The binder covers a mixed surface on the LpdD-like chaperone-like domain-containing protein from Paenibacillus: the start of the chain, a few strands, two loops carrying charged residues, and neighbouring helices. The binder is a nanobody (VHH) of 113 residues.

Target sequence: MFEQTILPCAGHQIMFSMVSQGEDLCVTIAGGEKPHIGAVALAQVRPSLADPSQFSASVSVLTLLGHKEDEIAKHVAHKLAVATRGNVVVSCGVHIDDATVAQLIEIDQVIRSWCDTFIDKLSS

Starting nanobody: QVQLQESGGGLVQAGGSLRLSCAASGNSRIILDMGWYRQAPGKEREFVAAISVLGSTEYADSVKGRFTISRDNAKNTVYLQMNSLKPEDTAVYYCASGSGRYWGQGTQVTVSS

Structure prediction before any mutation:
């Protein structure tokens, strides 16, 4: 199944696309002036080491040259893998030339807010 | 670790309606996609309808406009509303995960003329 959401962000748009791959999830987060692949994160769900009754994930991240999407890609992959209790891959590339600090903060907040909204829908 | 249980099958006259339910239980994994399949005697199992966790739907051409799939994530339950039933809809209806890893036992639907 394919799902897509477009949100306004920093004077531009971010497109969130999701494809189920069996019980696993493929996510793309692309937008700004130059949508691209900046980072790819793969999360594998596992029992938490600190509390085996809880879930965590092991995340591997690939970062393309000069891009900083690695932390947000890792964050989203980890959170979705824990929430779905399945494997998740996230490709993230949101770019604005000469982005202001306020624009970078808004990009981060919109992506995190989208992630939390998706997780809330898993139980509603 | 996930168990799927169908209900709501039975005998109905042509032109009638039935509502099937599929409840998912277990705690190992969220099922992102859920669907319905059917198998008539002597035929291969065929796709009927599917729904994503966010509510996107797909239908086989043979049931479009007559069947509606829906989902209640809080109850972990998927529904198939079957309207304008035809004798050709007679089959065992199976609930399944999108991966095909988890299947229900099936519920019989019989449409009499």
């Amino acid at each position: 199944m394919f799902e897509q959401t477009i949100l306004p962000c920093a004077g531009h748009q971010i497109m969130f696309s999701m494809v189920s791959q069996g019980e696993d999830l493929c996510v793309t987060i692309a937008g700004g002036e130059k949508p691209h692949i900046g980072a790819v994160a793969l999360a594998q769900v596992r029992p938490s080491l600190a509390d085996p009754s809880q879930f965590s994930a092991s995340v591997s991240v690939l970062t393309l040259l000069g891009h900083k999407e690695d932390e947000i890609a890792k964050h989203v992959a980890h959170k979705l893998a824990v929430a779905t209790r399945g494997n998740v891959v996230v490709s993230c590339g949101v770019h604005i030339d000469d982005a202001t600090v306020a624009q970078l903060i808004e990009i981060d907040q919109v992506i995190r807010s989208w992630c939390d909204t998706f997780i809330d829908k898993l139980s509603s | 670790q996930v168990q799927l249980q169908e209900s709501g099958g039975g005998l109905v006259q042509a032109g009638g309606s039935l509502r099937l339910s599929c409840a998912a239980s277990g705690n190992s994994r969220i099922i992102l996609d859920m669907g319905w399949y059917r198998q008539a005697p002597g035929k291969e199992r065929e796709f009927v309808a599917a729904i994503s966790v966010l509510g996107s739907t797909e239908y086989a051409d043979s049931v479009k406009g007559r069947f509606t799939i829906s989902r209640d994530n809080a109850k972990n339950t998927v529904y198939l509303q079957m309207n304008s039933l035809k004798p050709e809809d007679t089959a065992v209806y199976y609930c399944a995960s999108g991966s095909g890893r988890y299947w229900g036992q099936g519920t019989q639907v019989t449409v009499s003329s």

All structures and binding effects here come from computer modelling, not from measurement. Numbering runs sequentially along each chain, with no antibody numbering scheme. Mutations are always in the binder, and each design is built on the running best and compared with it.

At the outset, the binder's CDR1 loop lies against target S20, E23, D24, L25, T84 and R85 and reaches M1. CDR2 meets target M1, E3, M18, F118, K121 and L122, while CDR3 touches target G22 and E23.

## Design 1: S28R and S56E

Is the S28R, S56E variant a weaker or stronger partner for the target?

Prediction: Much weaker, it appears. Binder S28 only grazes target R85, while binder S56 hydrogen-bonds to target E3. The variant has no reliable pose. Each mutation puts a charge near a like charge, so repulsion is plausible at either site. The starting nanobody stays the running best.

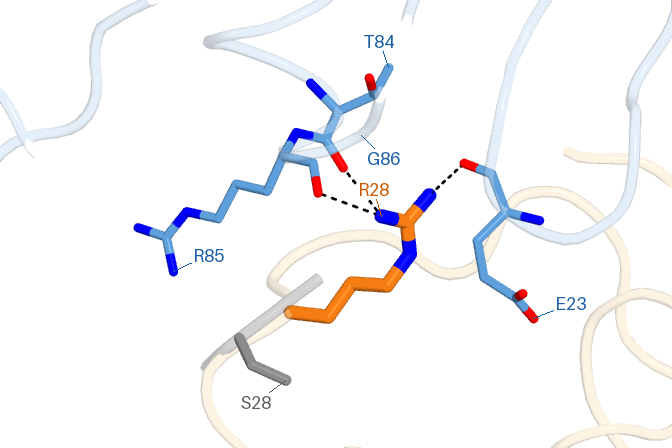
S28R near target T84 and R85, with the old side chain gray, the new one orange and target residues blue. Throughout, dashed lines are the polar contacts of just the one model drawn; some don't hold up in repeat predictions, and the text doesn't count them.

## Design 2: Y102G

Would Y102G hurt how this binder sticks to the target?

Prediction: Yes, it is expected to hurt. Y102 in CDR3 only brushes target E23, and the glycine variant cannot be placed with confidence. So light a contact hardly explains the loss, though the ring may help hold the loop in shape. Y102 stays.

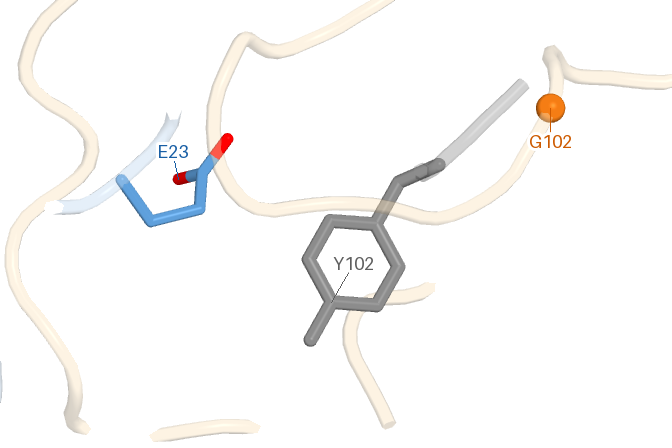
Y102G near target E23, with the variant laid onto the earlier design's pose.

## Design 3: I30P and S56G

Can the I30P, S56G variant out-bind the running best?

Prediction: No, it roughly ties in the model. Binder I30 rests on target T84, and their backbones share a hydrogen bond. Proline, lacking a backbone NH, gives up that bond but packs against target T84 and L122. Binder G56 still bonds to target E3, now through its backbone. Elsewhere, binder R29 gains a salt bridge to target E23 and binder N27 loses its bond to target R85. Gains and losses may cancel, and neither mutation is kept.

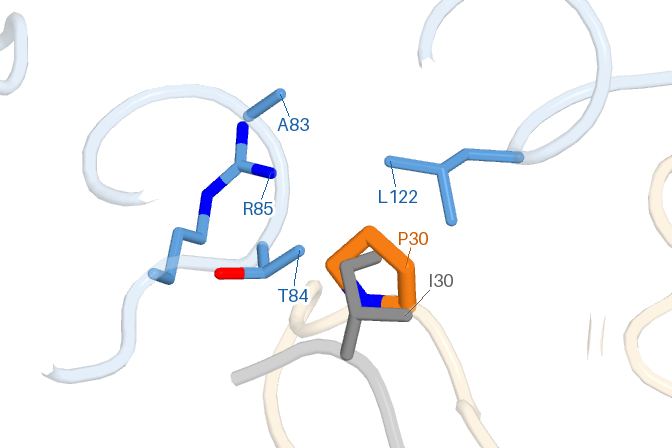
I30P beside target T84, R85 and L122.

## Design 4: I30Y

Put plainly, does I30Y help or harm binding?

Prediction: It harms binding in the model. Isoleucine sits against target T84 with a backbone hydrogen bond, whereas tyrosine yields no trustworthy pose. The large ring may be awkward in a spot that suits a compact side chain. I30 is retained.

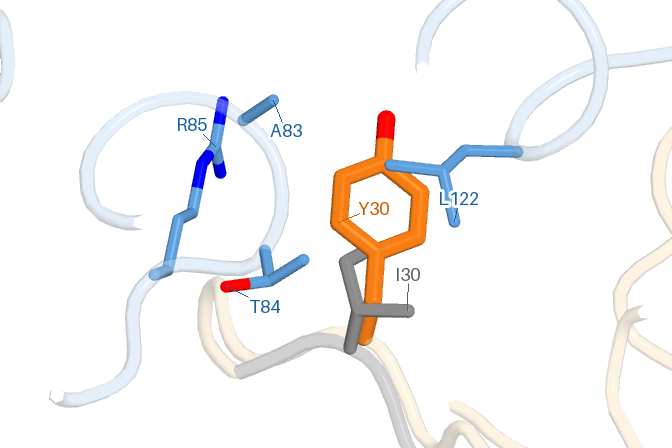
I30Y among target A83, T84, R85 and L122.

## Design 5: S97Y

At a best estimate, does S97Y strengthen, weaken or preserve binding?

Prediction: Weakens, by this estimate. The small hydroxyl side chain of S97, in CDR3, hydrogen-bonds to target E23. Tyrosine holds its hydroxyl much farther out, perhaps too far for that bond, although the pose is too uncertain to tell. The mutation is dropped.

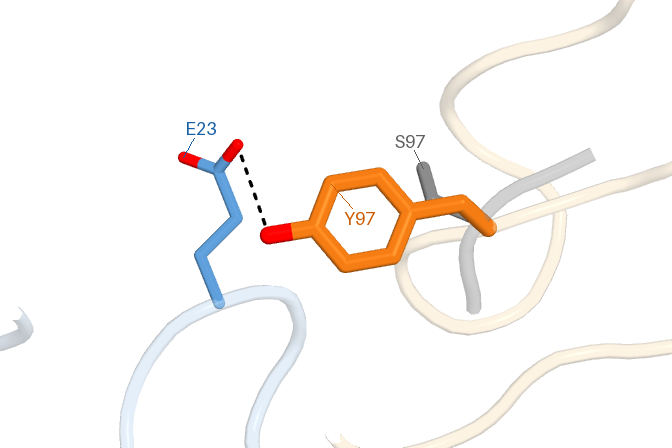
S97Y near target E23.

## Design 6: R29Q and D33E

Does the R29Q, D33E pair make a weaker or stronger partner?

Prediction: Stronger, it appears. Binder R29 lies on target E23 and forms a salt bridge with target D24. Glutamine trades the bridge for a hydrogen bond to the backbone of target E23, and nestles against target E23, R85 and G86. A neutral amide may suit this spot between opposite charges.

Binder D33 bonds to target S20 and the M1 backbone, whereas E33 just skims M1. Binder L32 picks up contact with target M1, and CDR2 loses some packing on target M18 and F118. The credit cannot be divided between the mutations, and both enter the running best.

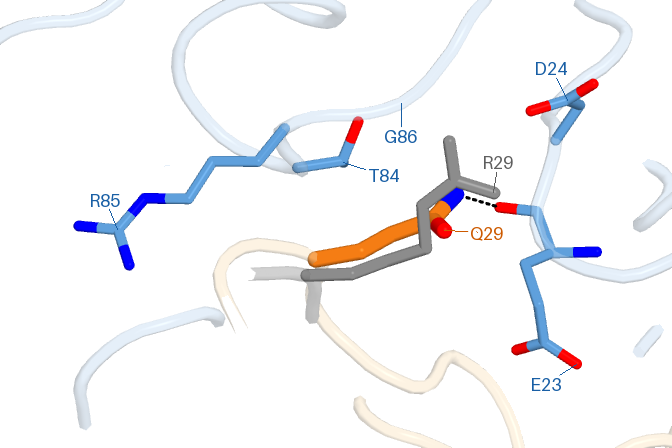
R29Q among target E23, D24, R85 and G86.

## Design 7: L32F

Would L32F hurt the binder's hold on the target?

Prediction: No, it should help, actually. Binder L32 contacts target M1, S20 and L25. Phenylalanine keeps these and extends to target E23 and T84, suggesting that its flat, nonpolar ring fills the space better. Around it, binder I30 reaches target L122, binder Q29 bonds to the backbone of target R85, and binder R101 forms a salt bridge with target E23. L32F is carried forward.

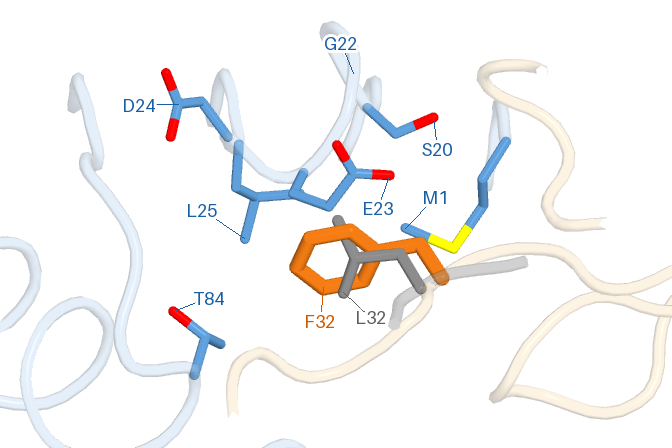
L32F among target M1, S20, E23, L25 and T84.

## Design 8: S28Q and E58R

Can the S28Q, E58R variant out-bind the running best?

Prediction: Yes, it is expected to. Binder S28 hardly reaches target R85, but the longer, uncharged glutamine hydrogen-bonds to it. Meanwhile, binder Q29 loses its bond to that residue's backbone. Binder position 58 has no lasting target contact as either glutamate or arginine. The new bond is a plausible source of the gain, though the charge reversal could also contribute. Both mutations join the running best.

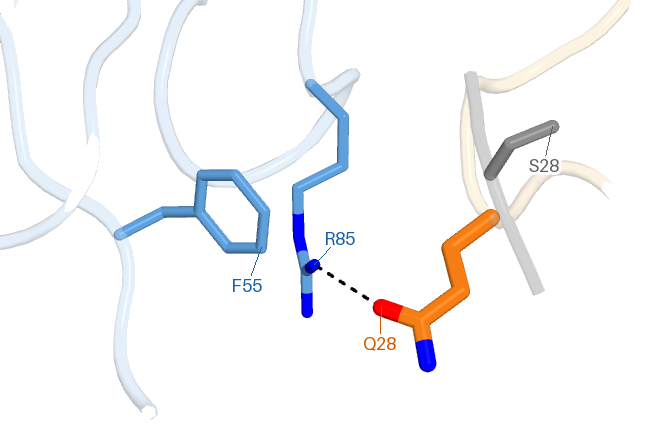
S28Q near target F55 and R85.

## Design 9: L54Q and S56M

In plain terms, do L54Q and S56M help or harm binding?

Prediction: They do great harm to modelled binding. In CDR2, L54 leans on target E3, F118 and K121. Glutamine adds a hydrogen bond to E3 but loses K121, and brings a polar group to the nonpolar F118. Binder M56 touches target E3 without the hydrogen bond serine makes. Either change could be costly, and neither is kept.

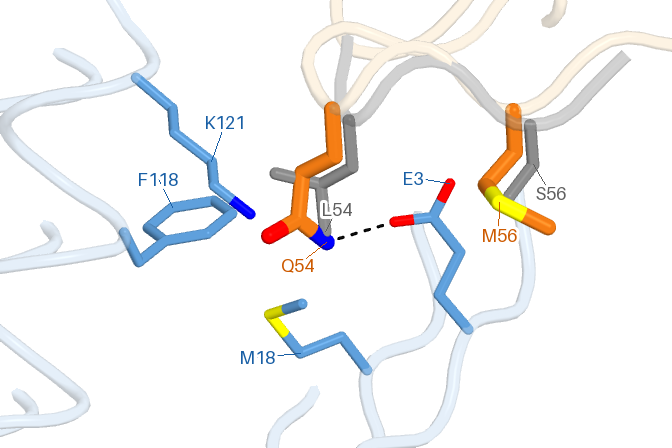
L54Q and S56M near target E3, M18, F118 and K121.

## Design 10: I30Y and Y102K

What is the best estimate for I30Y with Y102K: is binding strengthened, weakened or preserved?

Prediction: Greatly weakened, by this estimate. Binder Y30 keeps isoleucine's packing on target T84 and L122 and adds A83, but the backbone bond to T84 is gone. Binder Y102 now rests on target E23, and lysine makes no stable contact despite its complementary charge. Binder Q29 and S99 also lose their bonds to target E23. I30Y was unfavorable alone on the starting nanobody, so it probably shares the blame. The running best is unchanged.

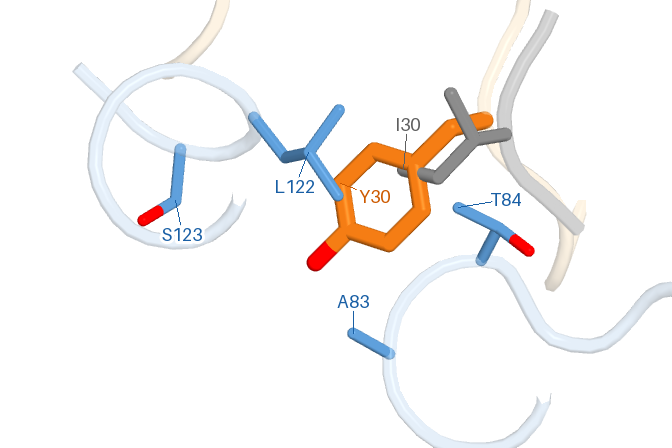
I30Y beside target A83, T84 and L122.

## Design 11: Q28F and F32Y

Is the Q28F, F32Y variant a weaker or stronger partner?

Prediction: Weaker, it seems. Binder F28 cannot make glutamine's hydrogen bond to target R85 and scarcely touches it. Binder Y32 keeps most of phenylalanine's packing and bonds to target T84, but loses target E23. That new bond evidently fails to offset the pair's losses, and both mutations are set aside.

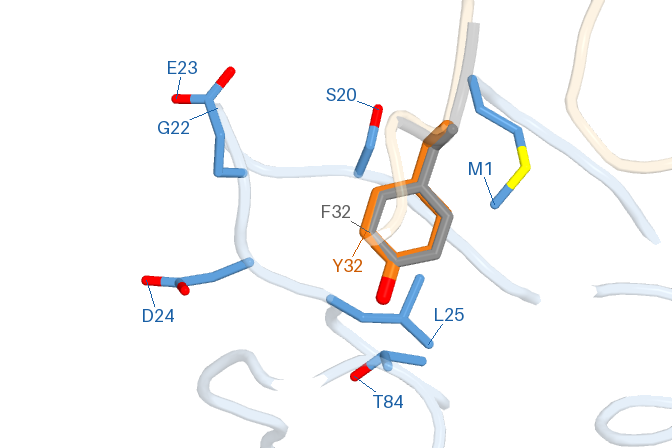
F32Y among target M1, S20, E23, L25 and T84.

## Design 12: V53A

Would V53A hurt how the binder sticks?

Prediction: Yes, it is predicted to hurt. V53 in CDR2 presses on target L122, while the shorter alanine only grazes target M1, K121 and L122. Binder I30 also loses target L122. Binder F32 gains that contact, and binder Q29 and N73 add bonds to the target backbone, but these apparently cannot replace valine's nonpolar bulk. V53 stays.

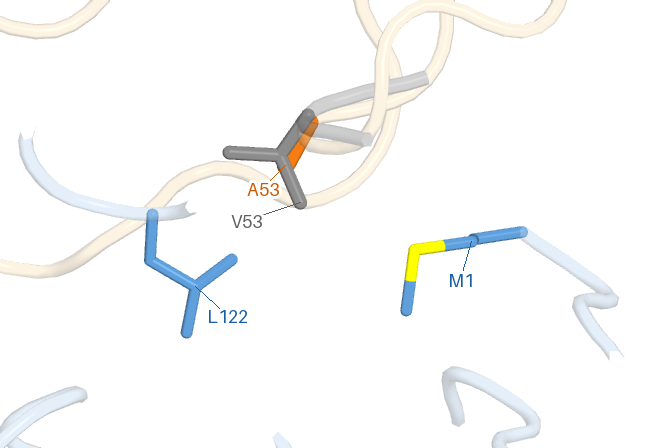
V53A near target M1 and L122.

## Design 13: F32N and R101K

Can the F32N, R101K variant out-bind the running best?

Prediction: No, it falls far short in the model, and no dependable pose emerges. Small, polar asparagine is unlikely to reproduce binder F32's packing on target M1, S20, E23, L25 and T84. Lysine keeps the charge of binder R101, but may not match the geometry of its salt bridge to target E23. The effects cannot be separated, and neither mutation is adopted.

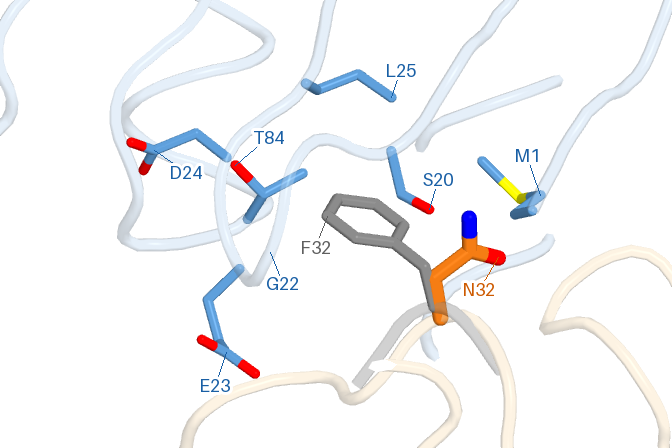
F32N near target M1, S20, E23, L25 and T84, with the variant laid onto the earlier design's pose.

## Design 14: F32W

Plainly, does F32W help or harm binding?

Prediction: It harms, by this calculation. Tryptophan keeps all of phenylalanine's partners, reaches target F118 and L122, and bonds to the backbone of target E23. Binder Q29, however, loses its own bond to that backbone. The contacts do not readily explain the decline, though the larger ring may crowd its neighbours. F32 stays.

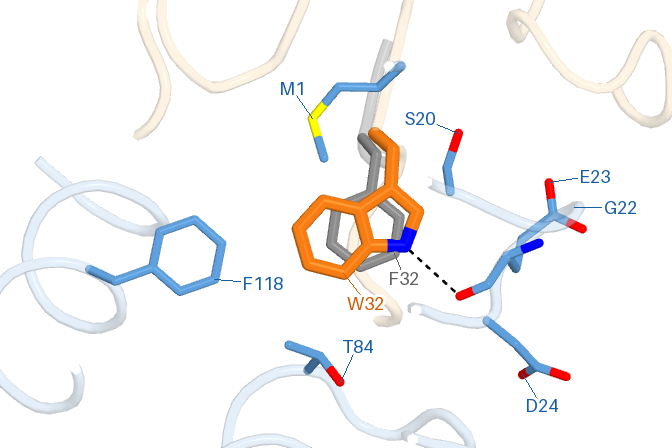
F32W among target M1, S20, E23, T84 and F118.

## Design 15: Q29D

Is Q29D estimated to strengthen, weaken or preserve binding?

Prediction: Weaken it sharply, by this estimate. Binder Q29 bonds to the backbone of target E23 and lies against target E23 and R85. Aspartate keeps only the E23 packing, and binder Q28 loses its bond to target R85 too. A short, negative side chain with no hydrogen to donate probably sits poorly beside the acidic target E23 and D24. Q29 is retained.

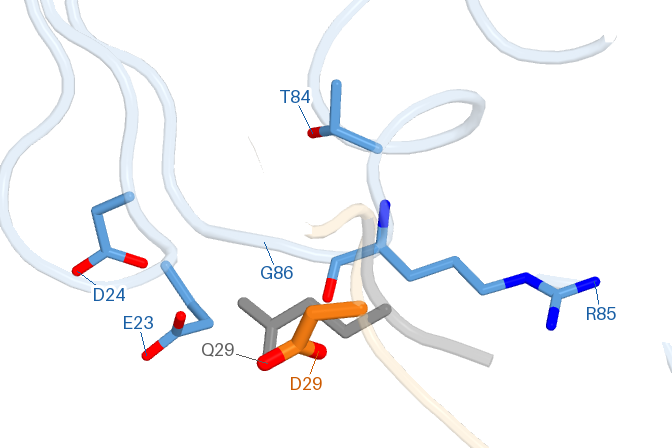
Q29D among target E23, D24 and R85.

## Design 16: V53G and S56I

Does the V53G, S56I pair make a weaker or stronger partner?

Prediction: Far weaker, it appears, with no reliable pose. Glycine removes the binder side chain that rests on target L122, and isoleucine removes the hydroxyl that bonds to target E3. The first loss echoes V53A, but each mutation's share is unknown. Both are discarded.

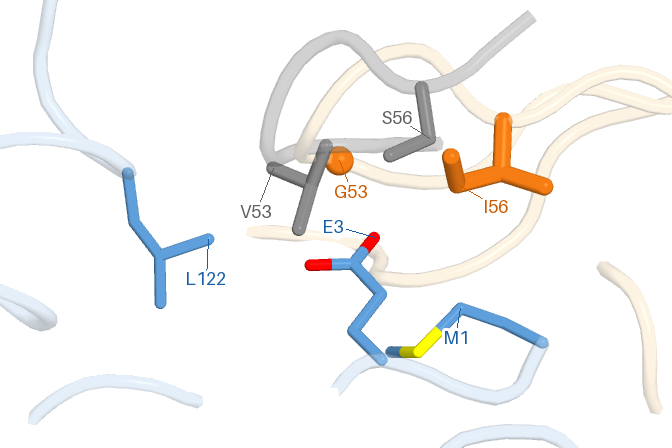
V53G and S56I near target M1, E3 and L122.

## Design 17: F32L and S99L

Would F32L with S99L hurt the binder's grip?

Prediction: Yes, it is predicted to hurt badly. Binder L32 keeps target M1, S20 and L25 and gains a backbone bond to target E23, but loses the ring's packing on E23 and T84. Binder S99 touches target G22 and bonds to target E23, whereas leucine merely brushes G22. The salt bridge from binder R101 to target E23 and the bond from binder Q28 to target R85 also vanish. This undoes a favorable mutation and probably loosens CDR3 as well, so neither change is kept.

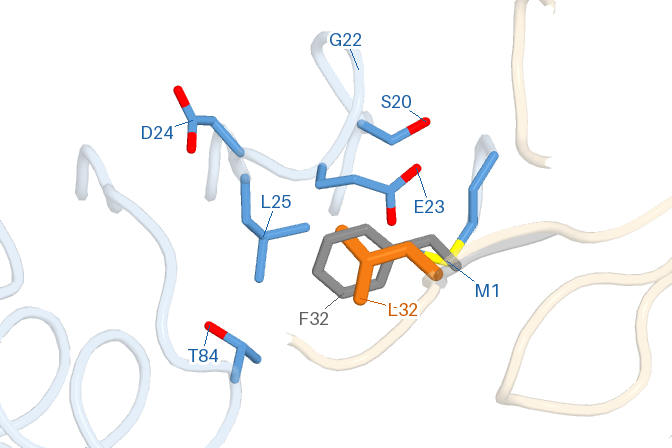
F32L among target M1, S20, E23, L25 and T84.

## The best design and what the target favors

Design 8 is the best overall, carrying S28Q, R29Q, L32F, D33E and E58R. Its predicted binding is far better than the starting nanobody's, and its interface is modelled with confidence.

Final nanobody: QVQLQESGGGLVQAGGSLRLSCAASGNQQIIFEMGWYRQAPGKEREFVAAISVLGSTRYADSVKGRFTISRDNAKNTVYLQMNSLKPEDTAVYYCASGSGRYWGQGTQVTVSS

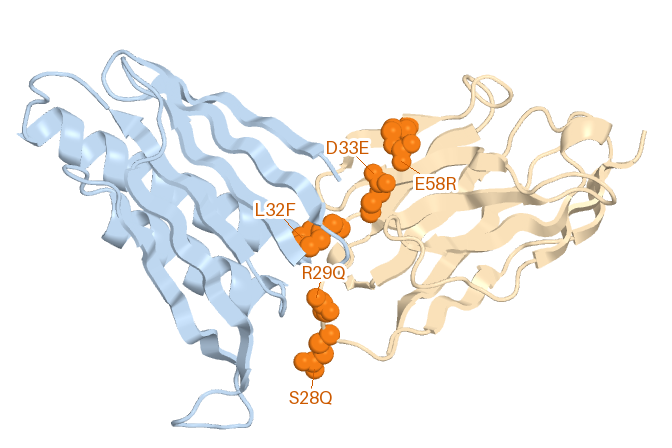
The whole final complex, with the target pale blue, the binder pale orange and side chains that differ from the start as orange spheres.

In CDR1, the predictions favor phenylalanine at binder position 32, against target M1, S20, E23, L25 and T84. Leucine and tryptophan both do less well there. They favor a compact nonpolar residue such as isoleucine at position 30, beside target T84 and L122, and neutral glutamines at 28 and 29, bonding to target R85 and the E23 backbone. The glutamines each arrived with a second mutation, so their individual benefit is less certain.

In CDR2, the favored arrangement sets nonpolar V53 and L54 against the target helix bearing F118, K121 and L122, with the small S52 and S56 bonding to target E3. Framework N73 bonds to the backbone of the same helix. In CDR3, S99, R101 and Y102 surround target E23 with a hydrogen bond, a salt bridge and ring packing.

The predictions argue against aspartate at binder position 29, tyrosine at 30 or 97, shrinking V53 and removing the ring at 102. Larger side chains at 56 also fare poorly, though they appear only in paired mutations. Throughout, the favored side chain is the one that fits its site and preserves its neighbours' bonds, even when a bigger one touches more of the target.